# Designing a nanobody against a Parabacteroides RelE/ParE family toxin

The target was a type II toxin-antitoxin system RelE/ParE family toxin from Parabacteroides.

Target sequence, possibly a single domain: MAYQVKWMPNAQSQRKEILYYGLQAFGLNAARKMRESIIHMADLLERNPYMGMQEPLLSHYTYTYRSFVFHANYKLVYRVDEATYTIIVVAIWDTRREPKSLANDIDL

Starting nanobody, numbered sequentially: QVKLQESGGGLVQPGESLTLSCAVSVRLSIFKYVGWYRQAPGKQREMVASITPSGVTIYLDSVKGRFTVSRDNTKNTVKLQMNSLKPEDTAIYYCNAFRETRVSSTFYWGQGTQVTVSS

Computed backbone of the complex, before any changes:
Amino acid sequence: MAYQVKWMPNAQSQRKEILYYGLQAFGLNAARKMRESIIHMADLLERNPYMGMQEPLLSHYTYTYRSFVFHANYKLVYRVDEATYTIIVVAIWDTRREPKSLANDIDL
Amino acid sequence: QVKLQESGGGLVQPGESLTLSCAVSVRLSIFKYVGWYRQAPGKQREMVASITPSGVTIYLDSVKGRFTVSRDNTKNTVKLQMNSLKPEDTAIYYCNAFRETRVSSTFYWGQGTQVTVSS
Repeated sequence: MAYQVKWMPNAQSQRKEILYYGLQAFGLNAARKMRESIIHMADLLERNPYMGMQEPLLSHYTYTYRSFVFHANYKLVYRVDEATYTIIVVAIWDTRREPKSLANDIDL
Repeated sequence: QVKLQESGGGLVQPGESLTLSCAVSVRLSIFKYVGWYRQAPGKQREMVASITPSGVTIYLDSVKGRFTVSRDNTKNTVKLQMNSLKPEDTAIYYCNAFRETRVSSTFYWGQGTQVTVSS
């Protein structure tokens, strides 16, 4: 089955912020590589919806959230909607931030 | 049309190394990603390593630091260097290439090569 990735509003904002920070702090080449990494991870998820491990910080919610570390400082947080064949990305999370804050930054 | 042919699999002892190679019948530049997947008996196929044309890589967490994916655009080959092999690395390893156009997305697969790590 072919899955599609959809980015929730908070995840879209986080993606934009990460790319802007990369450009300002580390320059254009670093920002391009970060963008490429994010697209790479999203494309892999479309073919491997369950490659991420279940996210312990979100274990008490109705949906099963998964995450995958795709960069030294970032993980992608998502859930799979089997009814619509959709991978719903709820965050790109900076793993250096306080773990308990993760739930406050996701959509739904 | 697009053919992927793996080689380099075999039986090894824990801690040993293997190099898998994948010969690709077309220029690698048509693919958005190339890489390796594996499937152990009774388990789902899992992504092991993936590499972009610019050299950006993503690895399965359990192989980070031990496995290295690379591509040679001149020879149209994709390689997986596997160091410090463990019994849990035992699987059929598949070369994979991903092509995306404006109208379609296609994964291409090799036949697979067996890697067995035993005591």

Every structure and outcome here was predicted by computation, with the interface as the basis for judgment, and none was measured.

## Step 1: Y to N at position 33

This CDR1 mutation gave a far weaker predicted hit than the starting design. Y33 had rested against the target's H40 and D43 and hydrogen-bonded to D43. The smaller asparagine may have been unable to replace those contacts, but no reliable pose emerged to check. The starting design stayed.

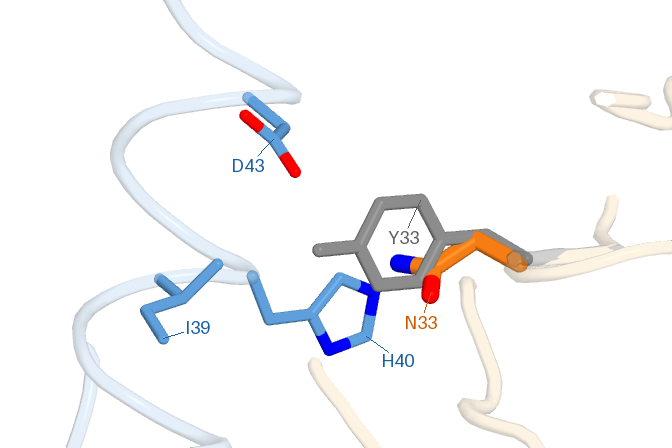
Y to N at position 33, overlaid on the earlier pose, with the old side chain gray, the new one orange and target I39, H40 and D43 blue. Here and below, any dashes link polar atoms that lie close in one sampled model; the text follows the consensus of the predictions, so the two can differ.

## Step 2: I to S at position 30, Y to D at 33, V to I at 56, F to Y at 98

These mutations enhanced predicted engagement, and all were carried forward. D33 stayed against the target's H40, gave up D43 and formed a salt bridge with the positively charged R47. Y98 in CDR3 also settled against R47, where phenylalanine had made no steady contact.

In CDR2, the longer I56 kept the target's K33, E36 and S37 and reached H40, while T52 lost hold of E36. Position 30 had no steady contact either way. No single mutation could be credited.

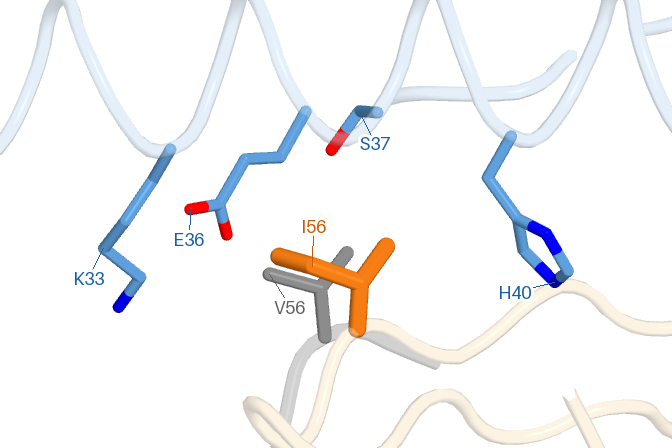
V to I at position 56, with target K33, E36, S37 and H40.

## Step 3: F to N at position 107

The computed outcome was a gain over the best design so far, and N107 was kept. In CDR3, F107 had lain against the target's R47, which asparagine only grazed. The binder's I56 also lost contact with H40. These losses did not explain the improvement.

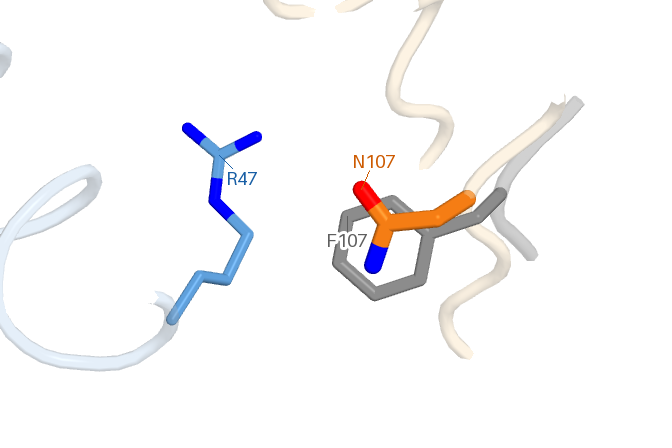
F to N at position 107, with target R47.

## Step 4: T to F at position 52, I to F at 58, E to S at 100

This binder was a stronger predicted hit and became the best design so far. In CDR2, F52 added the target's L44 to threonine's contact with H40. F58 kept isoleucine's partners, H40, M41, L44 and F68, and extended to S37 and F70. Large rings plausibly suited this mostly hydrophobic patch, though their contributions were not separated here. Position 100 in CDR3 had no steady contact before or after.

Elsewhere, the binder's M47 gained the target's F68, and I56 regained H40. The improvement came despite lost hydrogen bonds from S50 to H40 and S54 to E36, and despite D33 now lying near the target's similarly charged D43.

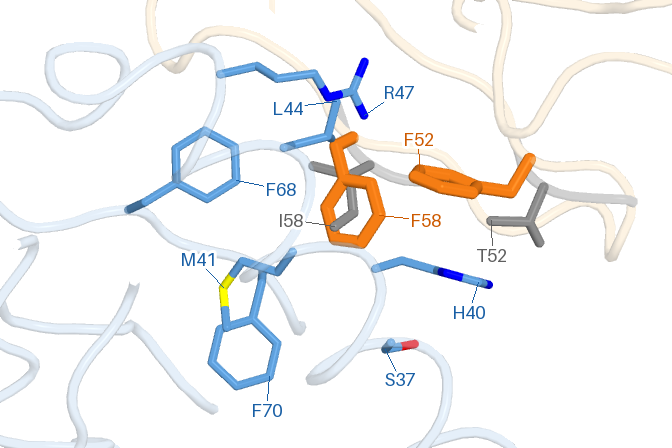
I to F at position 58 and T to F at 52, with target S37, H40, M41, L44, R47, F68 and F70.

## Step 5: F to V at position 52

Valine was expected to impair engagement, so F52 stayed. V52 touched the target's H40 but no longer L44, and the binder's I56 slipped off H40. S54 recovered its hydrogen bond to E36, which apparently could not repay the lost packing.

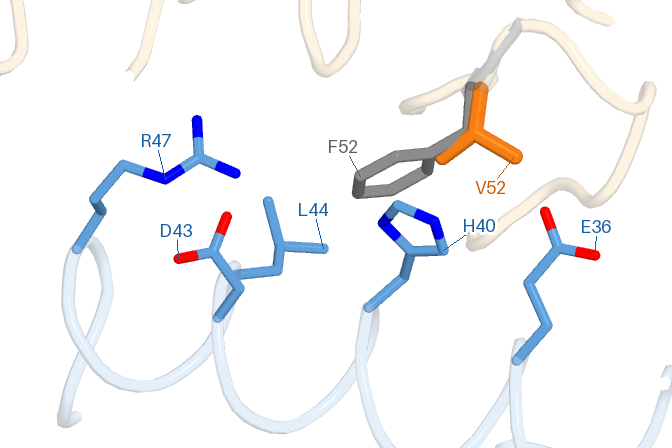
F to V at position 52, with target E36, H40, D43, L44 and R47.

## Step 6: F to S at position 52

The predicted result was a large loss against the best design so far. Serine also kept the target's H40 and lost L44, and the binder's K32 stopped packing against D43. Hydrogen bonds from D33 to H40 and S54 to E36 did not rescue it, nor did relief of the D33 charge conflict. Hydrophobic bulk seemed to matter more at 52, and F52 remained.

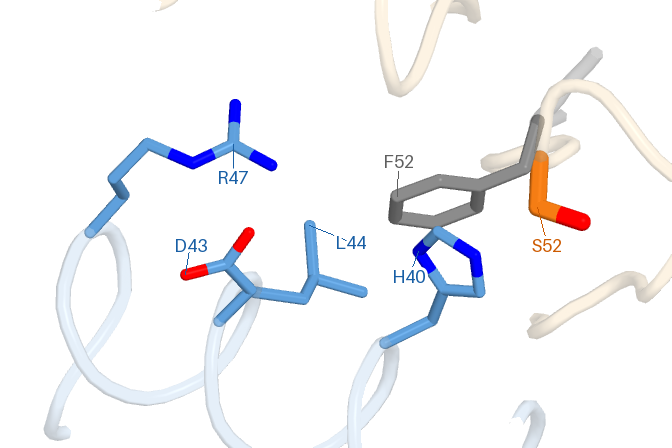
F to S at position 52, with target H40, D43, L44 and R47.

## Step 7: F to L at position 52, S to G at 54, I to L at 56, Y to I at 59

These CDR2 mutations produced a far weaker modelled hit and were dropped. L52 lost the target's L44, and L56 only brushed S37 and F70, where isoleucine had nestled against E36, S37 and H40. Positions 54 and 59 lost their faint contacts.

The pose shifted, taking the binder's F58 off S37 and H40 and moving its M47 from F68 to L44, N48 and M51. Together, the changes appeared to loosen CDR2's fit against the helix.

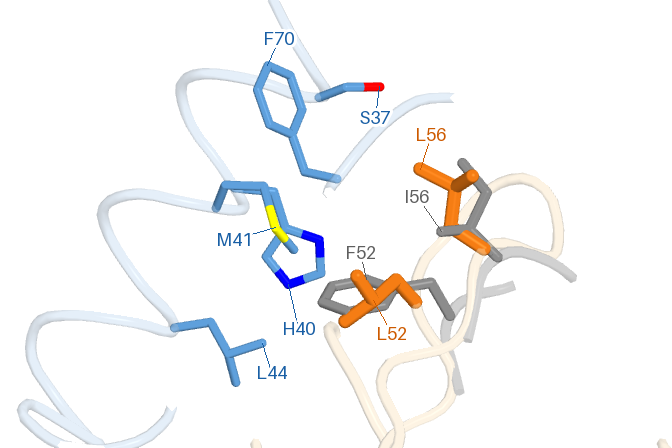
I to L at position 56 and F to L at 52, the old binder overlaid on the new pose, with target S37, H40, M41, L44 and F70.

## Step 8: D to N at position 33, S to N at 50, F to I at 52, Y to K at 98

Predicted engagement was severely impaired, and the set was discarded. No dependable pose was found. The mutations removed the charge that paired with the target's R47, put a positive lysine in place of the ring beside it, and altered S50 and F52, which both touched L44. Any of these could have contributed.

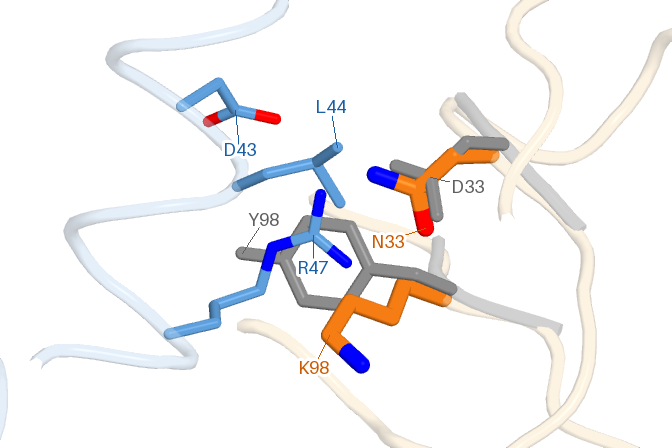
Y to K at position 98 and D to N at 33, overlaid on the earlier pose, with target D43, L44 and R47.

## Step 9: D to N at position 33, Y to L at 59, Y to R at 98

The computed outcome was a heavy loss, leaving the best design so far unchanged. Neutral N33 lost the salt bridge to the target's R47 and merely skimmed L44. R98 formed a salt bridge with D43 but brought positive charge close to R47, probably a poor trade. L59, like tyrosine, hardly touched F68. The binder's K32 also lost its packing against D43, and its M47 exchanged F68 for L44 and N48.

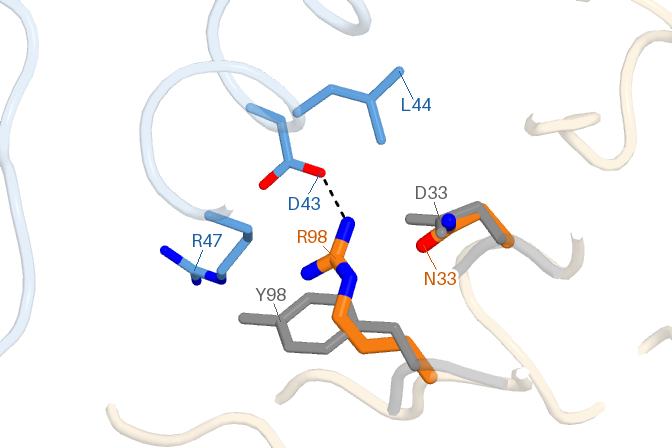
Y to R at position 98 and D to N at 33, with target D43, L44 and R47.

## Step 10: Y to A at position 98

Alanine made a weaker predicted hit, so Y98 stayed. A98 scarcely reached the target's R47, and the binder's positive K32 now sat near that arginine. Aromatic rings pack well against arginine's flat, charged end, which a methyl group probably could not imitate.

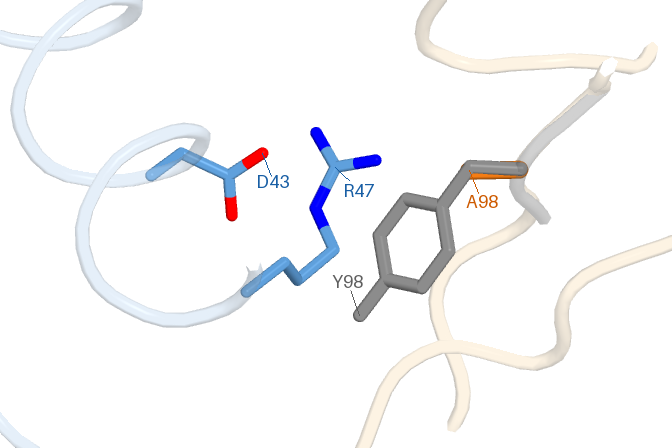
Y to A at position 98, with target D43 and R47.

## Step 11: S to Y at position 54

Engagement was predicted to be preserved, and S54 was retained. Serine had lightly touched the target's E36 and H40, and tyrosine just as lightly touched K33. The binder's M47 picked up L44. Position 54 seemed too peripheral for a ring to help.

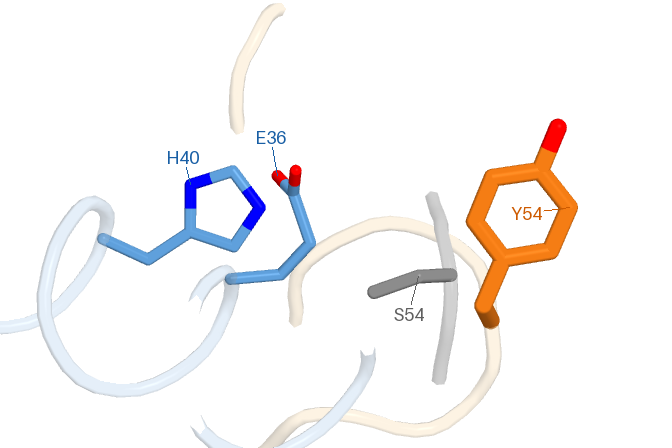
S to Y at position 54, with target E36 and H40.

## Step 12: D to T at position 33, S to V at 50, Y to N at 59, N to K at 107

The modelled result was a loss against the best design so far, and none of these mutations was kept. T33 replaced the salt bridge to the target's R47 with a hydrogen bond. V50 still touched L44, while positions 59 and 107 stayed marginal. New contacts from the binder's M47 to L44 and M51, and a hydrogen bond from S54 to H40, did not compensate. Losing the charge pair was a plausible but unisolated cause.

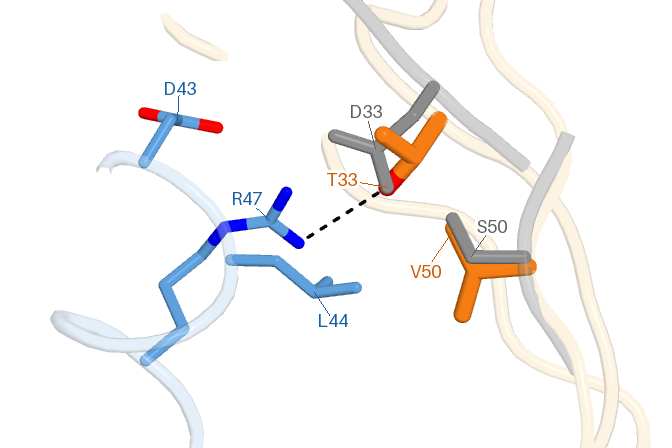
D to T at position 33 and S to V at 50, with target D43, L44 and R47.

## Step 13: I to A at position 56

This binder was a weaker predicted hit, and I56 stayed. Isoleucine had covered the target's E36, S37 and H40, whereas alanine only grazed H40. The binder's M47 gained M51 and its D33 charge conflict eased, but the lost coverage of the helix apparently mattered more.

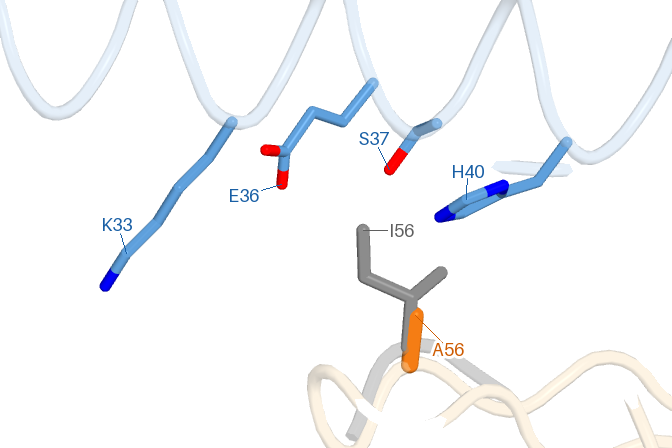
I to A at position 56, with target K33, E36, S37 and H40.

## Step 14: F to L at position 31, F to L at 52, N to R at 107

Expected engagement was sharply impaired, and the mutations were set aside. There was no trustworthy pose to inspect. Removing the F52 ring from the target's H40 and L44 may have hurt, as may a positive charge near R47. F31 in CDR1 had made no steady contact, though it could have supported its loop.

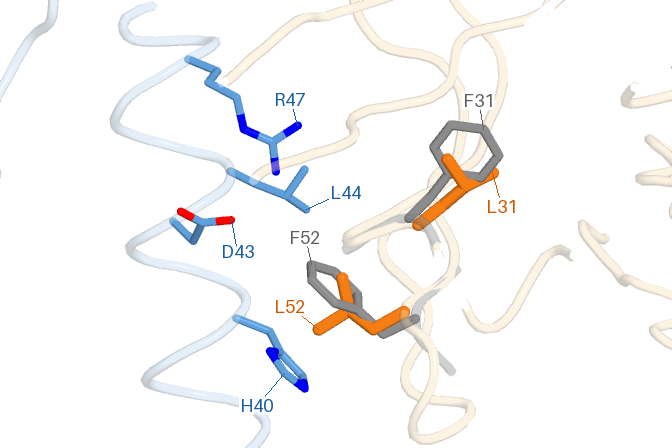
F to L at positions 52 and 31, overlaid on the earlier pose, with target H40, D43, L44 and R47.

## Step 15: Y to F at position 98

The predicted outcome was a wash, so Y98 remained. Phenylalanine lay against the target's R47 as tyrosine had, and the binder's D33 no longer crowded D43. Alongside the alanine result, this suggested that the ring mattered and the hydroxyl was dispensable.

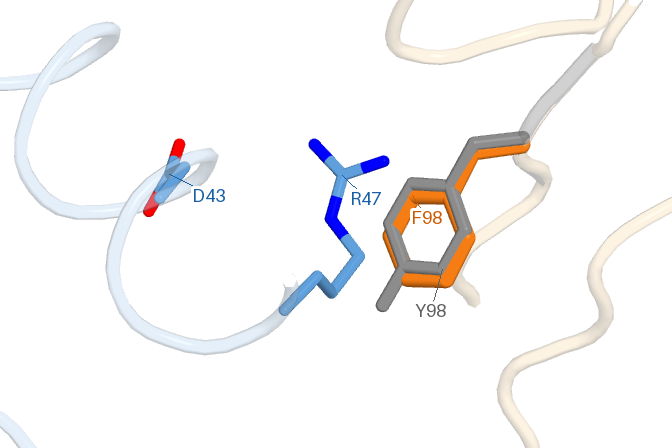
Y to F at position 98, with target D43 and R47.

## Step 16: S to A at position 54, F to S at 58, Y to I at 98, N to Y at 107

This combination was a far weaker computed hit and was not kept. No convincing pose formed. It removed both F58, which had spanned the target's hydrophobic patch, and the Y98 ring beside R47. Those were likelier causes than the marginal positions 54 and 107, though none was isolated.

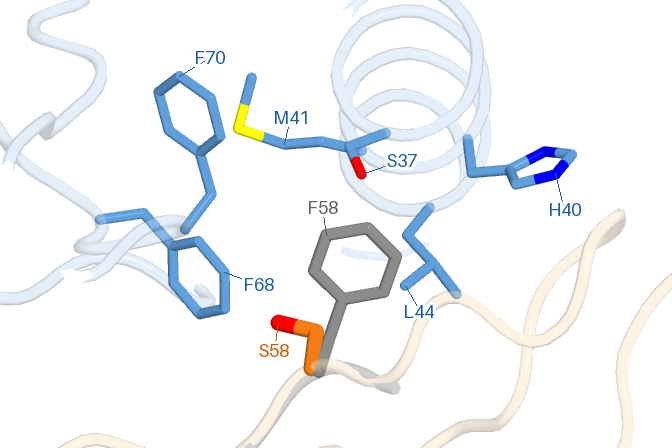
F to S at position 58, overlaid on the earlier pose, with target S37, H40, M41, L44, F68 and F70.

## What the target wants

The best design overall came from step 4 and included the mutations from steps 2 and 3. It was predicted to bind far better than the start, with a confidently modelled interface.

Final sequence: QVKLQESGGGLVQPGESLTLSCAVSVRLSSFKDVGWYRQAPGKQREMVASIFPSGITFYLDSVKGRFTVSRDNTKNTVKLQMNSLKPEDTAIYYCNAYRSTRVSSTNYWGQGTQVTVSS

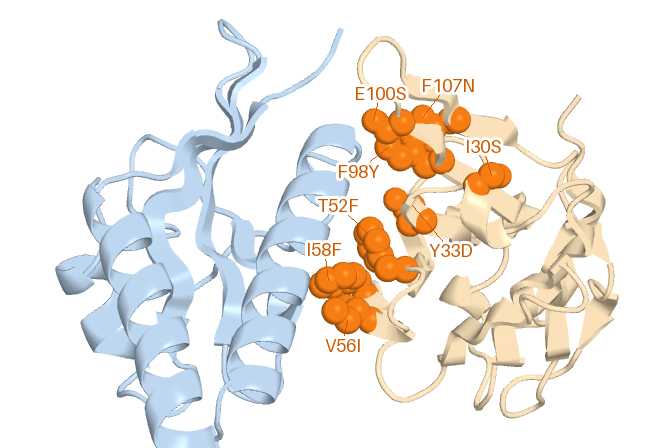
The final complex, with the target pale blue, the binder pale orange and side chains that differ from the start as orange spheres.

The predictions favored large hydrophobic side chains in CDR2: phenylalanine at 52 over the target's H40 and L44, isoleucine at 56 along E36, S37 and H40, and phenylalanine at 58 reaching from the helix to F68 and F70. Position 58 was never tested alone.

Around the target's R47, they favored aspartate at binder position 33 and an aromatic ring at 98, with asparagine preferred to phenylalanine at 107. The binder's K32 paired with D43, while framework residues Y37 and K64 hydrogen-bonded to the target's N48 and V69 backbone. Position 54 tolerated tyrosine without benefit.

The predictions argued against shrinking 52, 56 or 98, even where hydrogen bonds appeared in return. They also disfavored asparagine at 33 and positive charge at 98 or 107, although those charges were only tried alongside other mutations.